Minibinder design against a putative ferredoxin-dependent glutamate synthase

The target is a putative bacterial ferredoxin-dependent glutamate synthase, possibly a single domain of it.

Target sequence: MVGERFAVRNSGAHAVVEGVGDHGCEYMTGGRVVILGRTGRNFAAGMSGGVAYVYDPDGELPANLNSEMVELETLDEDDADWLHGTIQVHVDATDSAVGQRILSDWSGQQRHFVKVMPRDYKRVLQAIALAERDGVDVDKAIMAAAHG

The site spans the target's N-terminal loop (M1 to A7), a strand (G12 to V17), the following loop through E26, nearby V33, and a helical face including T86, V89, H90, A93 and T94.

Starting binder, 65 residues: SPRNRLLGEADAEIFDEDGDVVARARVWVVLLPNGEPIISIIFEEQDEDFIFGNPDYRYRFRFRQ

The predicted pose of the binder on its target:
Amino acid sequence: MVGERFAVRNSGAHAVVEGVGDHGCEYMTGGRVVILGRTGRNFAAGMSGGVAYVYDPDGELPANLNSEMVELETLDEDDADWLHGTIQVHVDATDSAVGQRILSDWSGQQRHFVKVMPRDYKRVLQAIALAERDGVDVDKAIMAAAHG
Amino acid sequence: SPRNRLLGEADAEIFDEDGDVVARARVWVVLLPNGEPIISIIFEEQDEDFIFGNPDYRYRFRFRQ
């Protein structure tokens, strides 16, 4: 019943936590992380991939953010749908009080979420979207975006 | 949802490079119908300098039956 290491940064796994201390999501490279509470200082330092969604009703995240590699964005419809379902899974598993409060007024609460998007990762995602729209080789587009 | 499947629930201890416990958590792993896992983590304690996602941490899980 003992495991050695839970390697979140390189997995396809998605994680939900109810808050983090200093250096949250430091060096994150992939996956999606939902933070249903406060962060500490230097959030997202060295974050090169993946996406974080932070519940920030008081607007404190920008002061705690290391903005060297990431940008803050609002949620689009796909983000909101995914987040709603993911928070529901968390509530079903844990009986989370904060999760239940958020979901009880989802239409009003979703505006309090901030998406933390690595700039390099976004460039790759945009290249993929253009390649799929234009019917060109996605792998080639990824390689071009990653180099440049 | 009856379509999601709880794969497991565990207590976790998280250790830094020196072998000191820096956090304790309860962890749930839920498998979505599409096969993707969602991991729910509720920290029960964490040190001031705990870095969520630090790749050098070691984890010890005690799975619940």
């Amino acid at each position: 019943m003992v495991g050695e290491r839970f390697a979140v940064r390189n997995s396809g796994a998605h994680a939900v936590v109810e808050g983090v201390g200093d250096h949250g999501c430091e060096y994150m490279t992939g996956g999606r992380v939902v933070i249903l509470g406060r962060t500490g200082r230097n959030f997202a330092a060295g974050m090169s991939g993946g996406v974080a969604y932070v519940y920030d009703p008081d607007g404190e995240l920008p002061a705690n953010l290391n903005s060297e590699m990431v940008e803050l964005e609002t949620l689009d419809e796909d983000d909101a749908d995914w987040l709603h379902g993911t928070i529901q899974v968390h509530v079903d598993a844990t009986d989370s009080a904060v999760g239940q409060r958020i979901l009880s007024d989802w239409s009003g609460q979703q505006r309090h979420f901030v998406k933390v998007m690595p700039r390099d990762y976004k460039r790759v995602l945009q290249a993929i979207a253009l390649a799929e729209r234009d019917g060109v080789d996605v792998d080639k587009a990824i390689m071009a975006a990653a180099h440049g | 949802s009856p379509r999601n499947r709880l794969l497991g629930e565990a207590d976790a201890e998280i250790f830094d490079e020196d072998g000191d416990v820096v956090a304790r958590a309860r962890v749930w792993v839920v498998l979505l119908p599409n096969g993707e896992p969602i991991i729910s983590i509720i920290f029960e304690e964490q040190d001031e300098d705990f870095i969520f996602g630090n790749p050098d941490y070691r984890y010890r899980f005690r799975f619940r039956q």

The binder's third strand pairs with the target strand, and side chains from its second and third strands meet the helical face. All structures and outcomes here are computed, not measured. Each trial makes swaps in the parent sequence, meaning the best binder so far.

1. Under I to V at position 51 and F to Y at position 61, predicted affinity holds about steady. Binder V51 keeps target H23 but loses E26. On the fourth strand, binder Y61 gains packing and a backbone hydrogen bond with target M1. Loss and gain may offset each other, and the parent sequence stays.

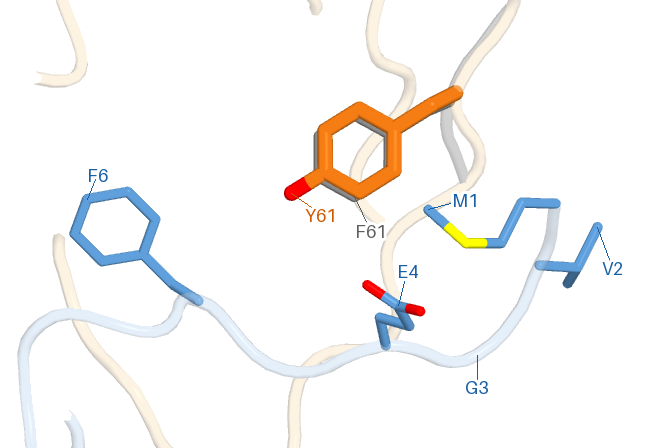
F to Y at position 61 near target M1, V2 and G3, with the old side chain gray, the new one orange and target residues blue. Here and below, any dashes link polar atoms that lie close in one sampled model; the description keeps to bonds found in a majority of the models.

2. The variant with E to Y at position 48 and F to L at position 61 is assessed here, and its predicted binding is weaker than the parent's. Binder Y48 gains a backbone hydrogen bond to target G21, while binder L61 finds no lasting contact. The pose shifts, and binder F52 trades target V17, V20 and C25 for A15, a likely source of the loss. Neither swap is kept.

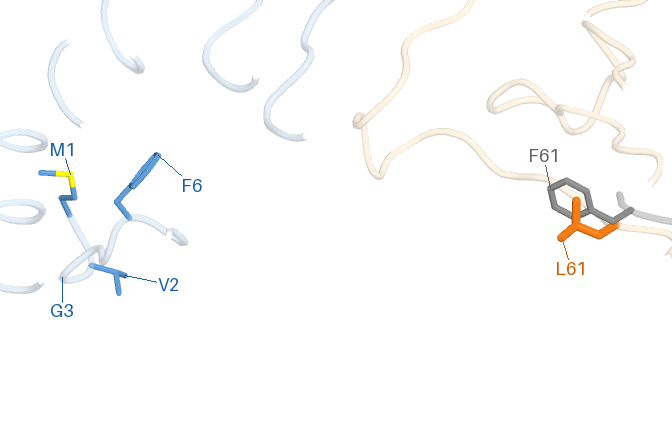
F to L at position 61, with target M1, V2, G3 and F6.

3. With I to Y at position 38 and Q to L at position 65, predicted affinity sinks far below the parent's. Binder I38 rests against target T86 and V89, whereas binder Q65 only grazes target M1. The variant cannot be placed reliably and is dropped. Tyrosine may be too bulky to fit against the helix, though that swap is not tested alone.

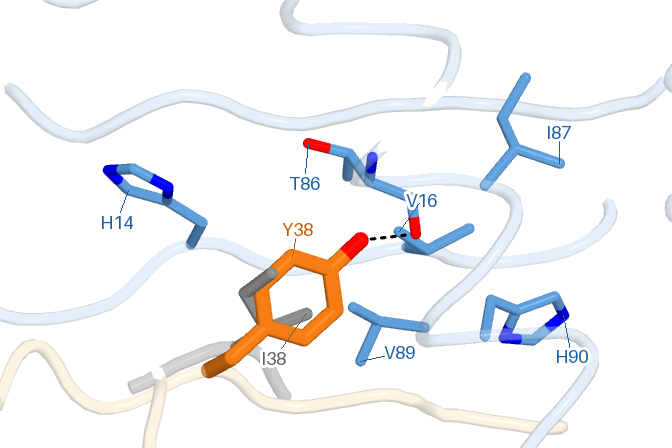
I to Y at position 38, with target H14, T86, V89 and H90.

4. Bearing S to I at position 40, D to S at position 47 and Q to N at position 65, the binder is predicted to bind much less strongly. Binder I40 lies against target V89 and H90 but lacks the hydroxyl that bonds to H90. Binder W28 also loses its hydrogen bond to target A93, and binder I38 leaves target V89. Since positions 47 and 65 hardly engage, the loss of a small polar residue at 40 is the likelier cause. The parent sequence stays.

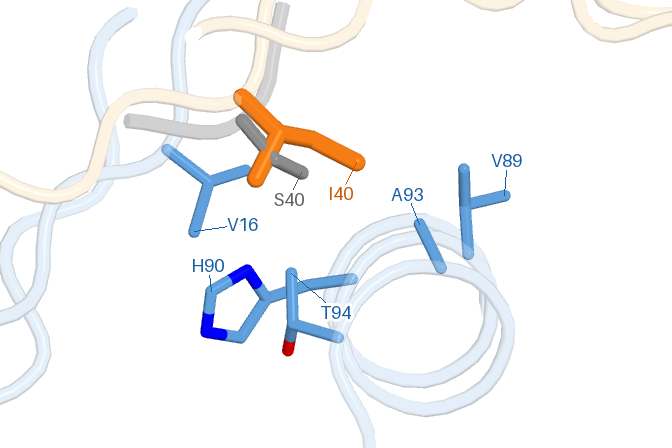
S to I at position 40, with target V89, H90 and A93.

5. Flag on I to V at position 42 and F to S at position 43: a large predicted affinity loss. In the parent, binder I42 meets target E18 and T94, and binder F43 meets target V17. Both swaps remove nonpolar surface from the third strand, which may be why no dependable binding arrangement emerges. Both are discarded.

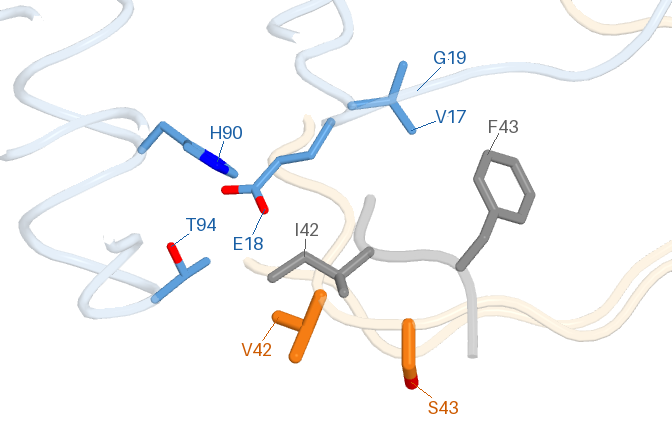
I to V at position 42 and F to S at position 43, with target V17, E18 and T94.

6. With the parent sequence as the baseline, N to A at position 4, R to S at position 58 and Y to K at position 59 leave predicted affinity about level. Binder position 58 exchanges a salt bridge with target E4 for contact with target R5, while positions 4 and 59 remain marginal. The salt bridge appears dispensable, but nothing is carried forward.

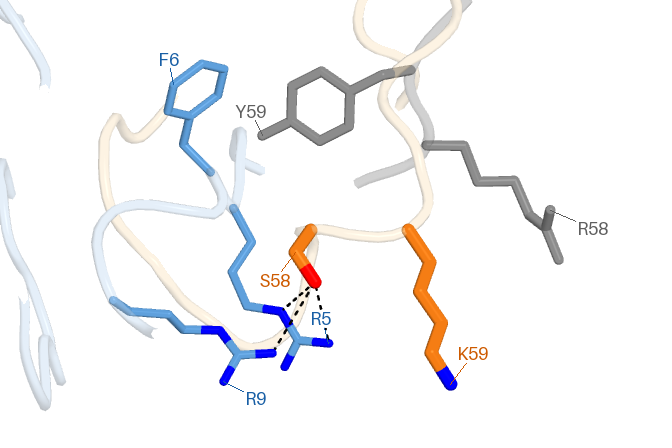
R to S at position 58 and Y to K at position 59 near target R5, F6 and R9, with the old binder laid onto the new pose.

7. Under N to Y at position 4 and I to E at position 42, predicted affinity goes down sharply. The variant has no trustworthy placement and is dropped. Binder I42 sits against target E18, so a glutamate there would plausibly replace nonpolar packing with charge repulsion. The tyrosine, at a position that skims target V89, could also contribute.

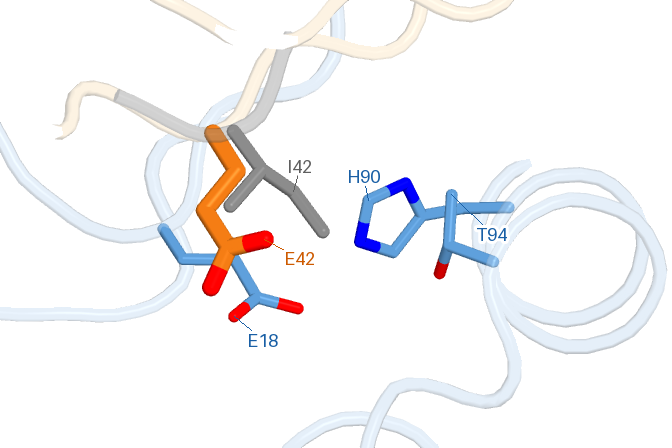
I to E at position 42, with target E18, H90 and T94.

8. The variant with E to D at position 48 and F to L at position 61 is assessed here, and its predicted binding is stronger than the parent's. Binder F61 only brushes target V2 and G3, but leucine makes a hydrophobic contact with target F6. Binder D48 stays off the interface. The same leucine appears in trial 2, so the residue at 48 separates these outcomes. Both swaps enter the parent sequence.

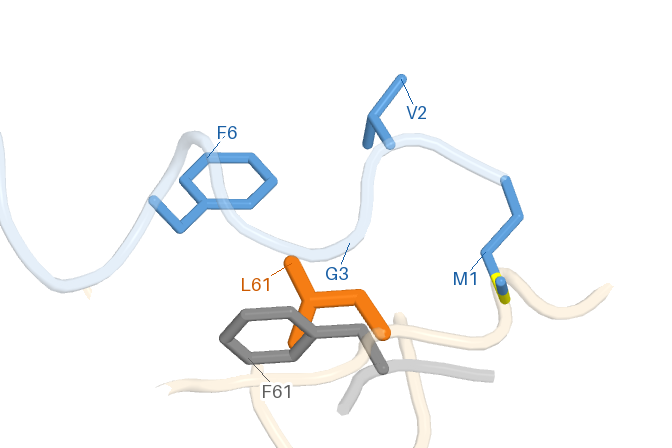
F to L at position 61, with target M1, V2, G3 and F6.

9. With Q to E at position 46 and L to F at position 61, predicted affinity falls below the parent's. Position 46 has no stable contact either way. Binder F61 retains target F6 and adds E4, while binder R58 comes close to the like-charged target R5. Repulsion or a poorer fit of the ring could be responsible, but the contacts do not settle it. Neither swap is kept.

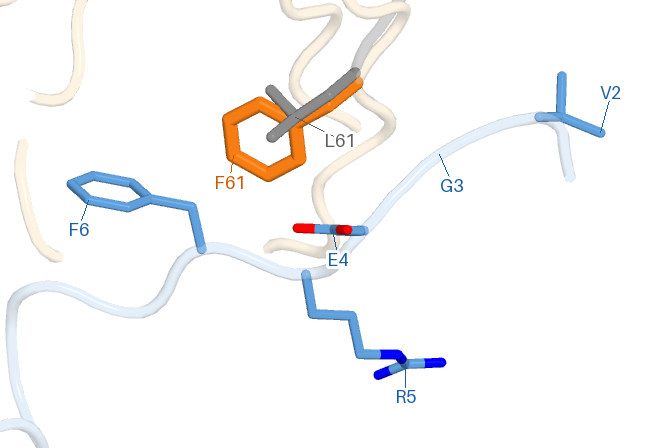
L to F at position 61, with target E4, R5 and F6.

10. Bearing I to K at position 42 and F to M at position 52, the binder is predicted to bind far less strongly. Binder K42 stays against target E18 but replaces packing on T94 with a hydrogen bond to its backbone. Binder M52 adds a backbone bond to target E26 and loses V33. The new bonds apparently cannot make up for lost packing, and the parent sequence stays.

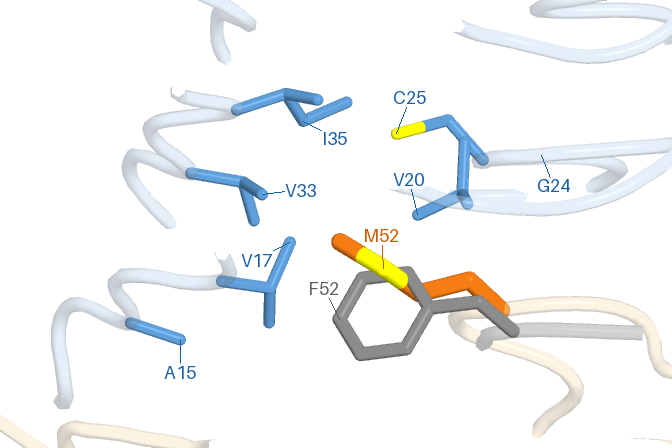
F to M at position 52, with target V17, V20, C25 and V33.

11. Flag on V to I at position 30 and L to F at position 61: a predicted affinity loss. Binder I30 reaches target A93 as well as V89, and binder F61 reaches target G3 as well as F6. These added contacts do not explain the decline, although the return to phenylalanine is shared with trial 9. Both swaps are dropped.

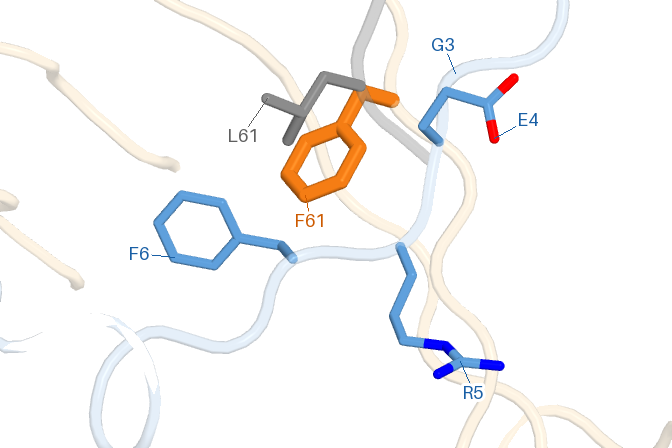
L to F at position 61, with target G3, E4, R5 and F6.

12. With the parent sequence as the baseline, I to F at position 41 and I to L at position 42 lower predicted affinity. Binder F41 keeps target V16 and V17 and adds F6 and A15, while binder L42 keeps target E18 and T94. No lost contact accounts for this, but beta-branched isoleucines may support the paired strand better. The parent keeps them.

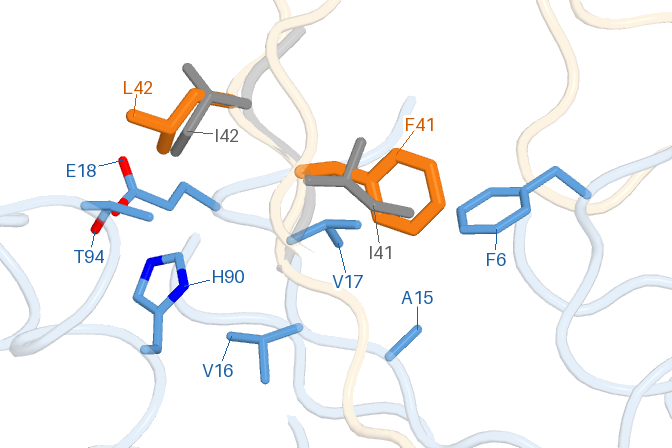
I to F at position 41 and I to L at position 42, with target F6, A15, V17, E18 and T94.

13. Under F to N at position 43 and R to F at position 58, predicted affinity drops steeply. No reliable complex is modelled, and the variant is discarded. The salt bridge from binder R58 to target E4 looks expendable in trial 6. Suspicion therefore falls on the new ring at 58 or, as in trial 5, on losing binder F43, even though it only grazes target V17 in this parent.

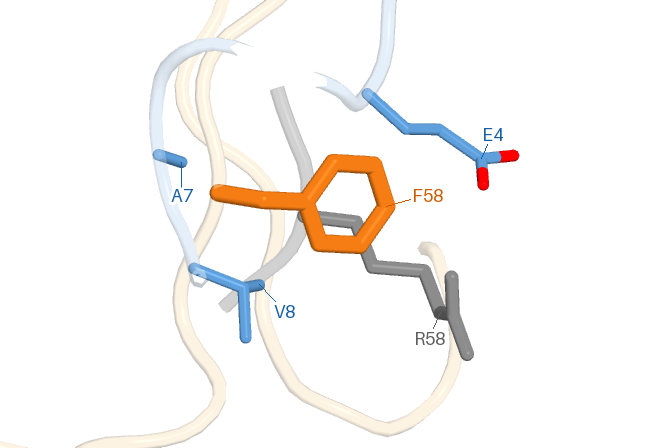
R to F at position 58 near target E4, A7 and V8, with the variant laid onto the earlier design's pose.

14. The variant with P to R at position 37, R to T at position 62 and F to Y at position 63 is assessed here, and its predicted binding is stronger than the parent's. Binder R37 keeps the backbone hydrogen bond to target H14 and adds one to G12. Unlike proline, arginine has a backbone NH, which plausibly extends the strand pairing. Contact with target M1 passes from binder position 62 to 63. All three swaps are kept and share the credit.

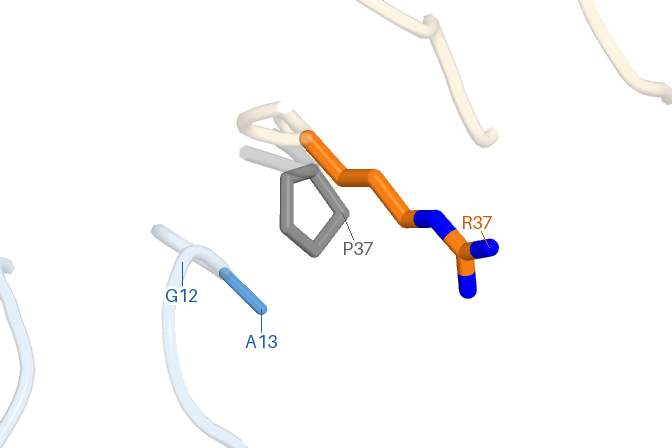
P to R at position 37, with target G12 and A13.

15. With I to V at position 51 and R to Q at position 58, predicted affinity stays roughly level with the parent's. Binder V51 still meets target H23. Binder Q58 removes a positive charge near target R5 but loosens contact with E4, effects that may cancel. The parent sequence is unchanged.

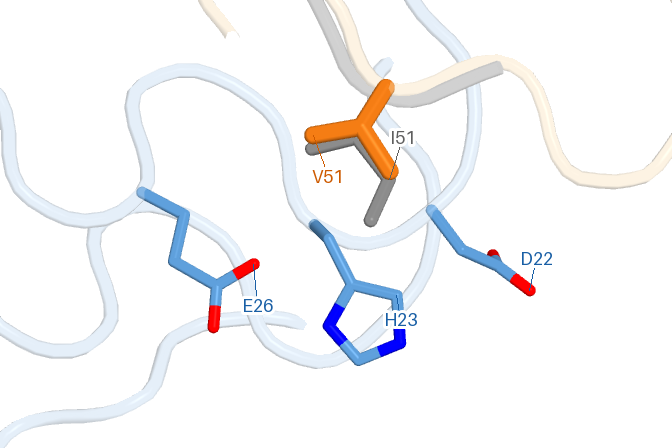
I to V at position 51, with target D22, H23 and E26.

16. Bearing P to Y at position 55 and Y to Q at position 63, the binder is predicted to bind with similar strength. Where binder P55 skims target R5, tyrosine reaches target R9, but binder Q63 gives up target M1. This looks like an even trade, and neither swap is kept.

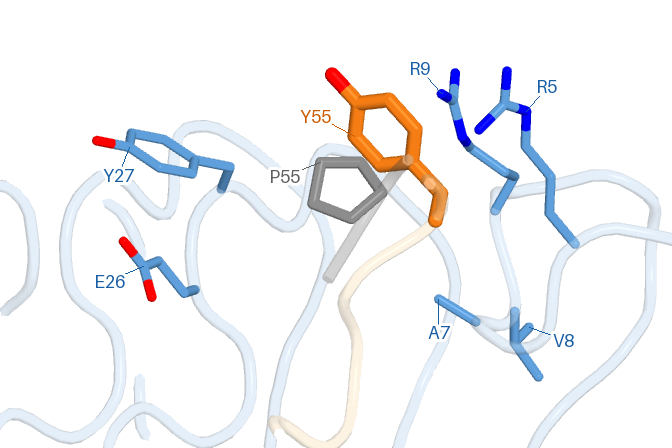
P to Y at position 55, with target R5, A7 and R9.

17. Flag on G to A at position 8 and I to V at position 51: a predicted affinity gain. Binder V51 retains target H23, and position 8 remains off the interface. Elsewhere, binder Y57 and R58 gain packing with target F6 and R5, respectively. Since the valine accompanies level results in trials 1 and 15, alanine may help by stiffening the first strand, but it is not tested alone. Both swaps enter the parent sequence.

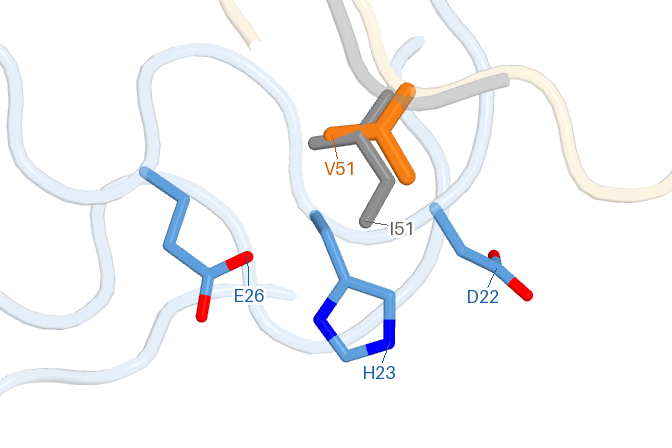
I to V at position 51, with target D22, H23 and E26.

18. With the parent sequence as the baseline, N to A at position 54 and L to Y at position 61 lower predicted affinity. Both new residues make only glancing contacts. Binder I14 and Y57 lose their hold on target F6, including the backbone hydrogen bond from Y57, which suggests an indirect disturbance around the target's N-terminal loop. Neither swap is kept.

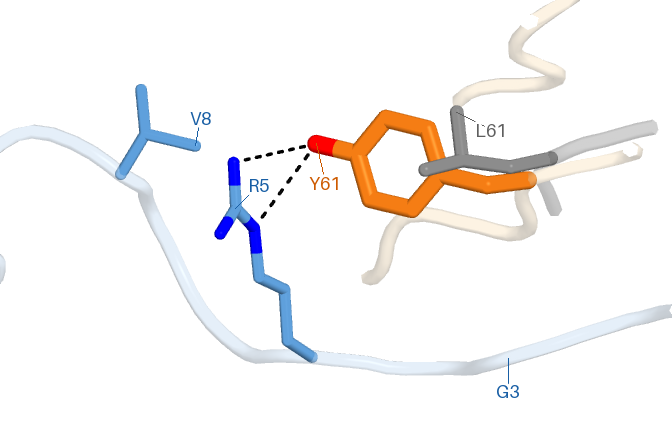
L to Y at position 61, with target G3, R5 and V8.

The best design comes from trial 17, and its predicted binding is far better than that of the starting binder. It carries binder A8, R37, D48, V51, L61, T62 and Y63, accumulated in trials 8, 14 and 17.

Final sequence: SPRNRLLAEADAEIFDEDGDVVARARVWVVLLPNGERIISIIFEEQDDDFVFGNPDYRYRLTYRQ

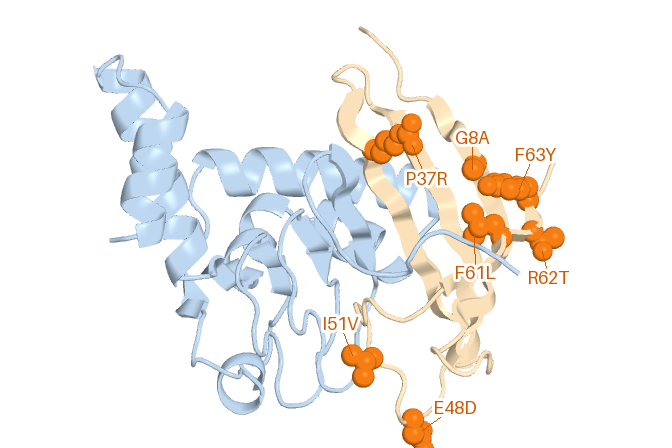
The whole final complex, with the target pale blue, the binder pale orange and side chains that differ from the start as orange spheres.

The predictions favor a binder whose positions 37, 39 and 41 pair through the backbone with target G12, H14 and V16, apparently helped by a free backbone NH at 37. Against the helical face they favor binder W28, compact aliphatic residues at 30 and 38, a serine at 40 to hydrogen-bond with target H90, and isoleucine at 42. Binder F52 covers the hydrophobic patch of target V17, V20 and V33, and joins binder I14, F43, F50, Y57 and Y59 around target F6.

Binder position 51 accepts valine or isoleucine, and 58 appears to tolerate serine or glutamine. Leucine generally fares better than an aromatic at 61, despite having no steady target contact in the final model. Because swaps come in groups, these preferences are inferences. The predictions argue against bulk at 38, 40 and 41, any tested replacement at 42, small polar residues at 43, and changes that remove or displace the ring at 52.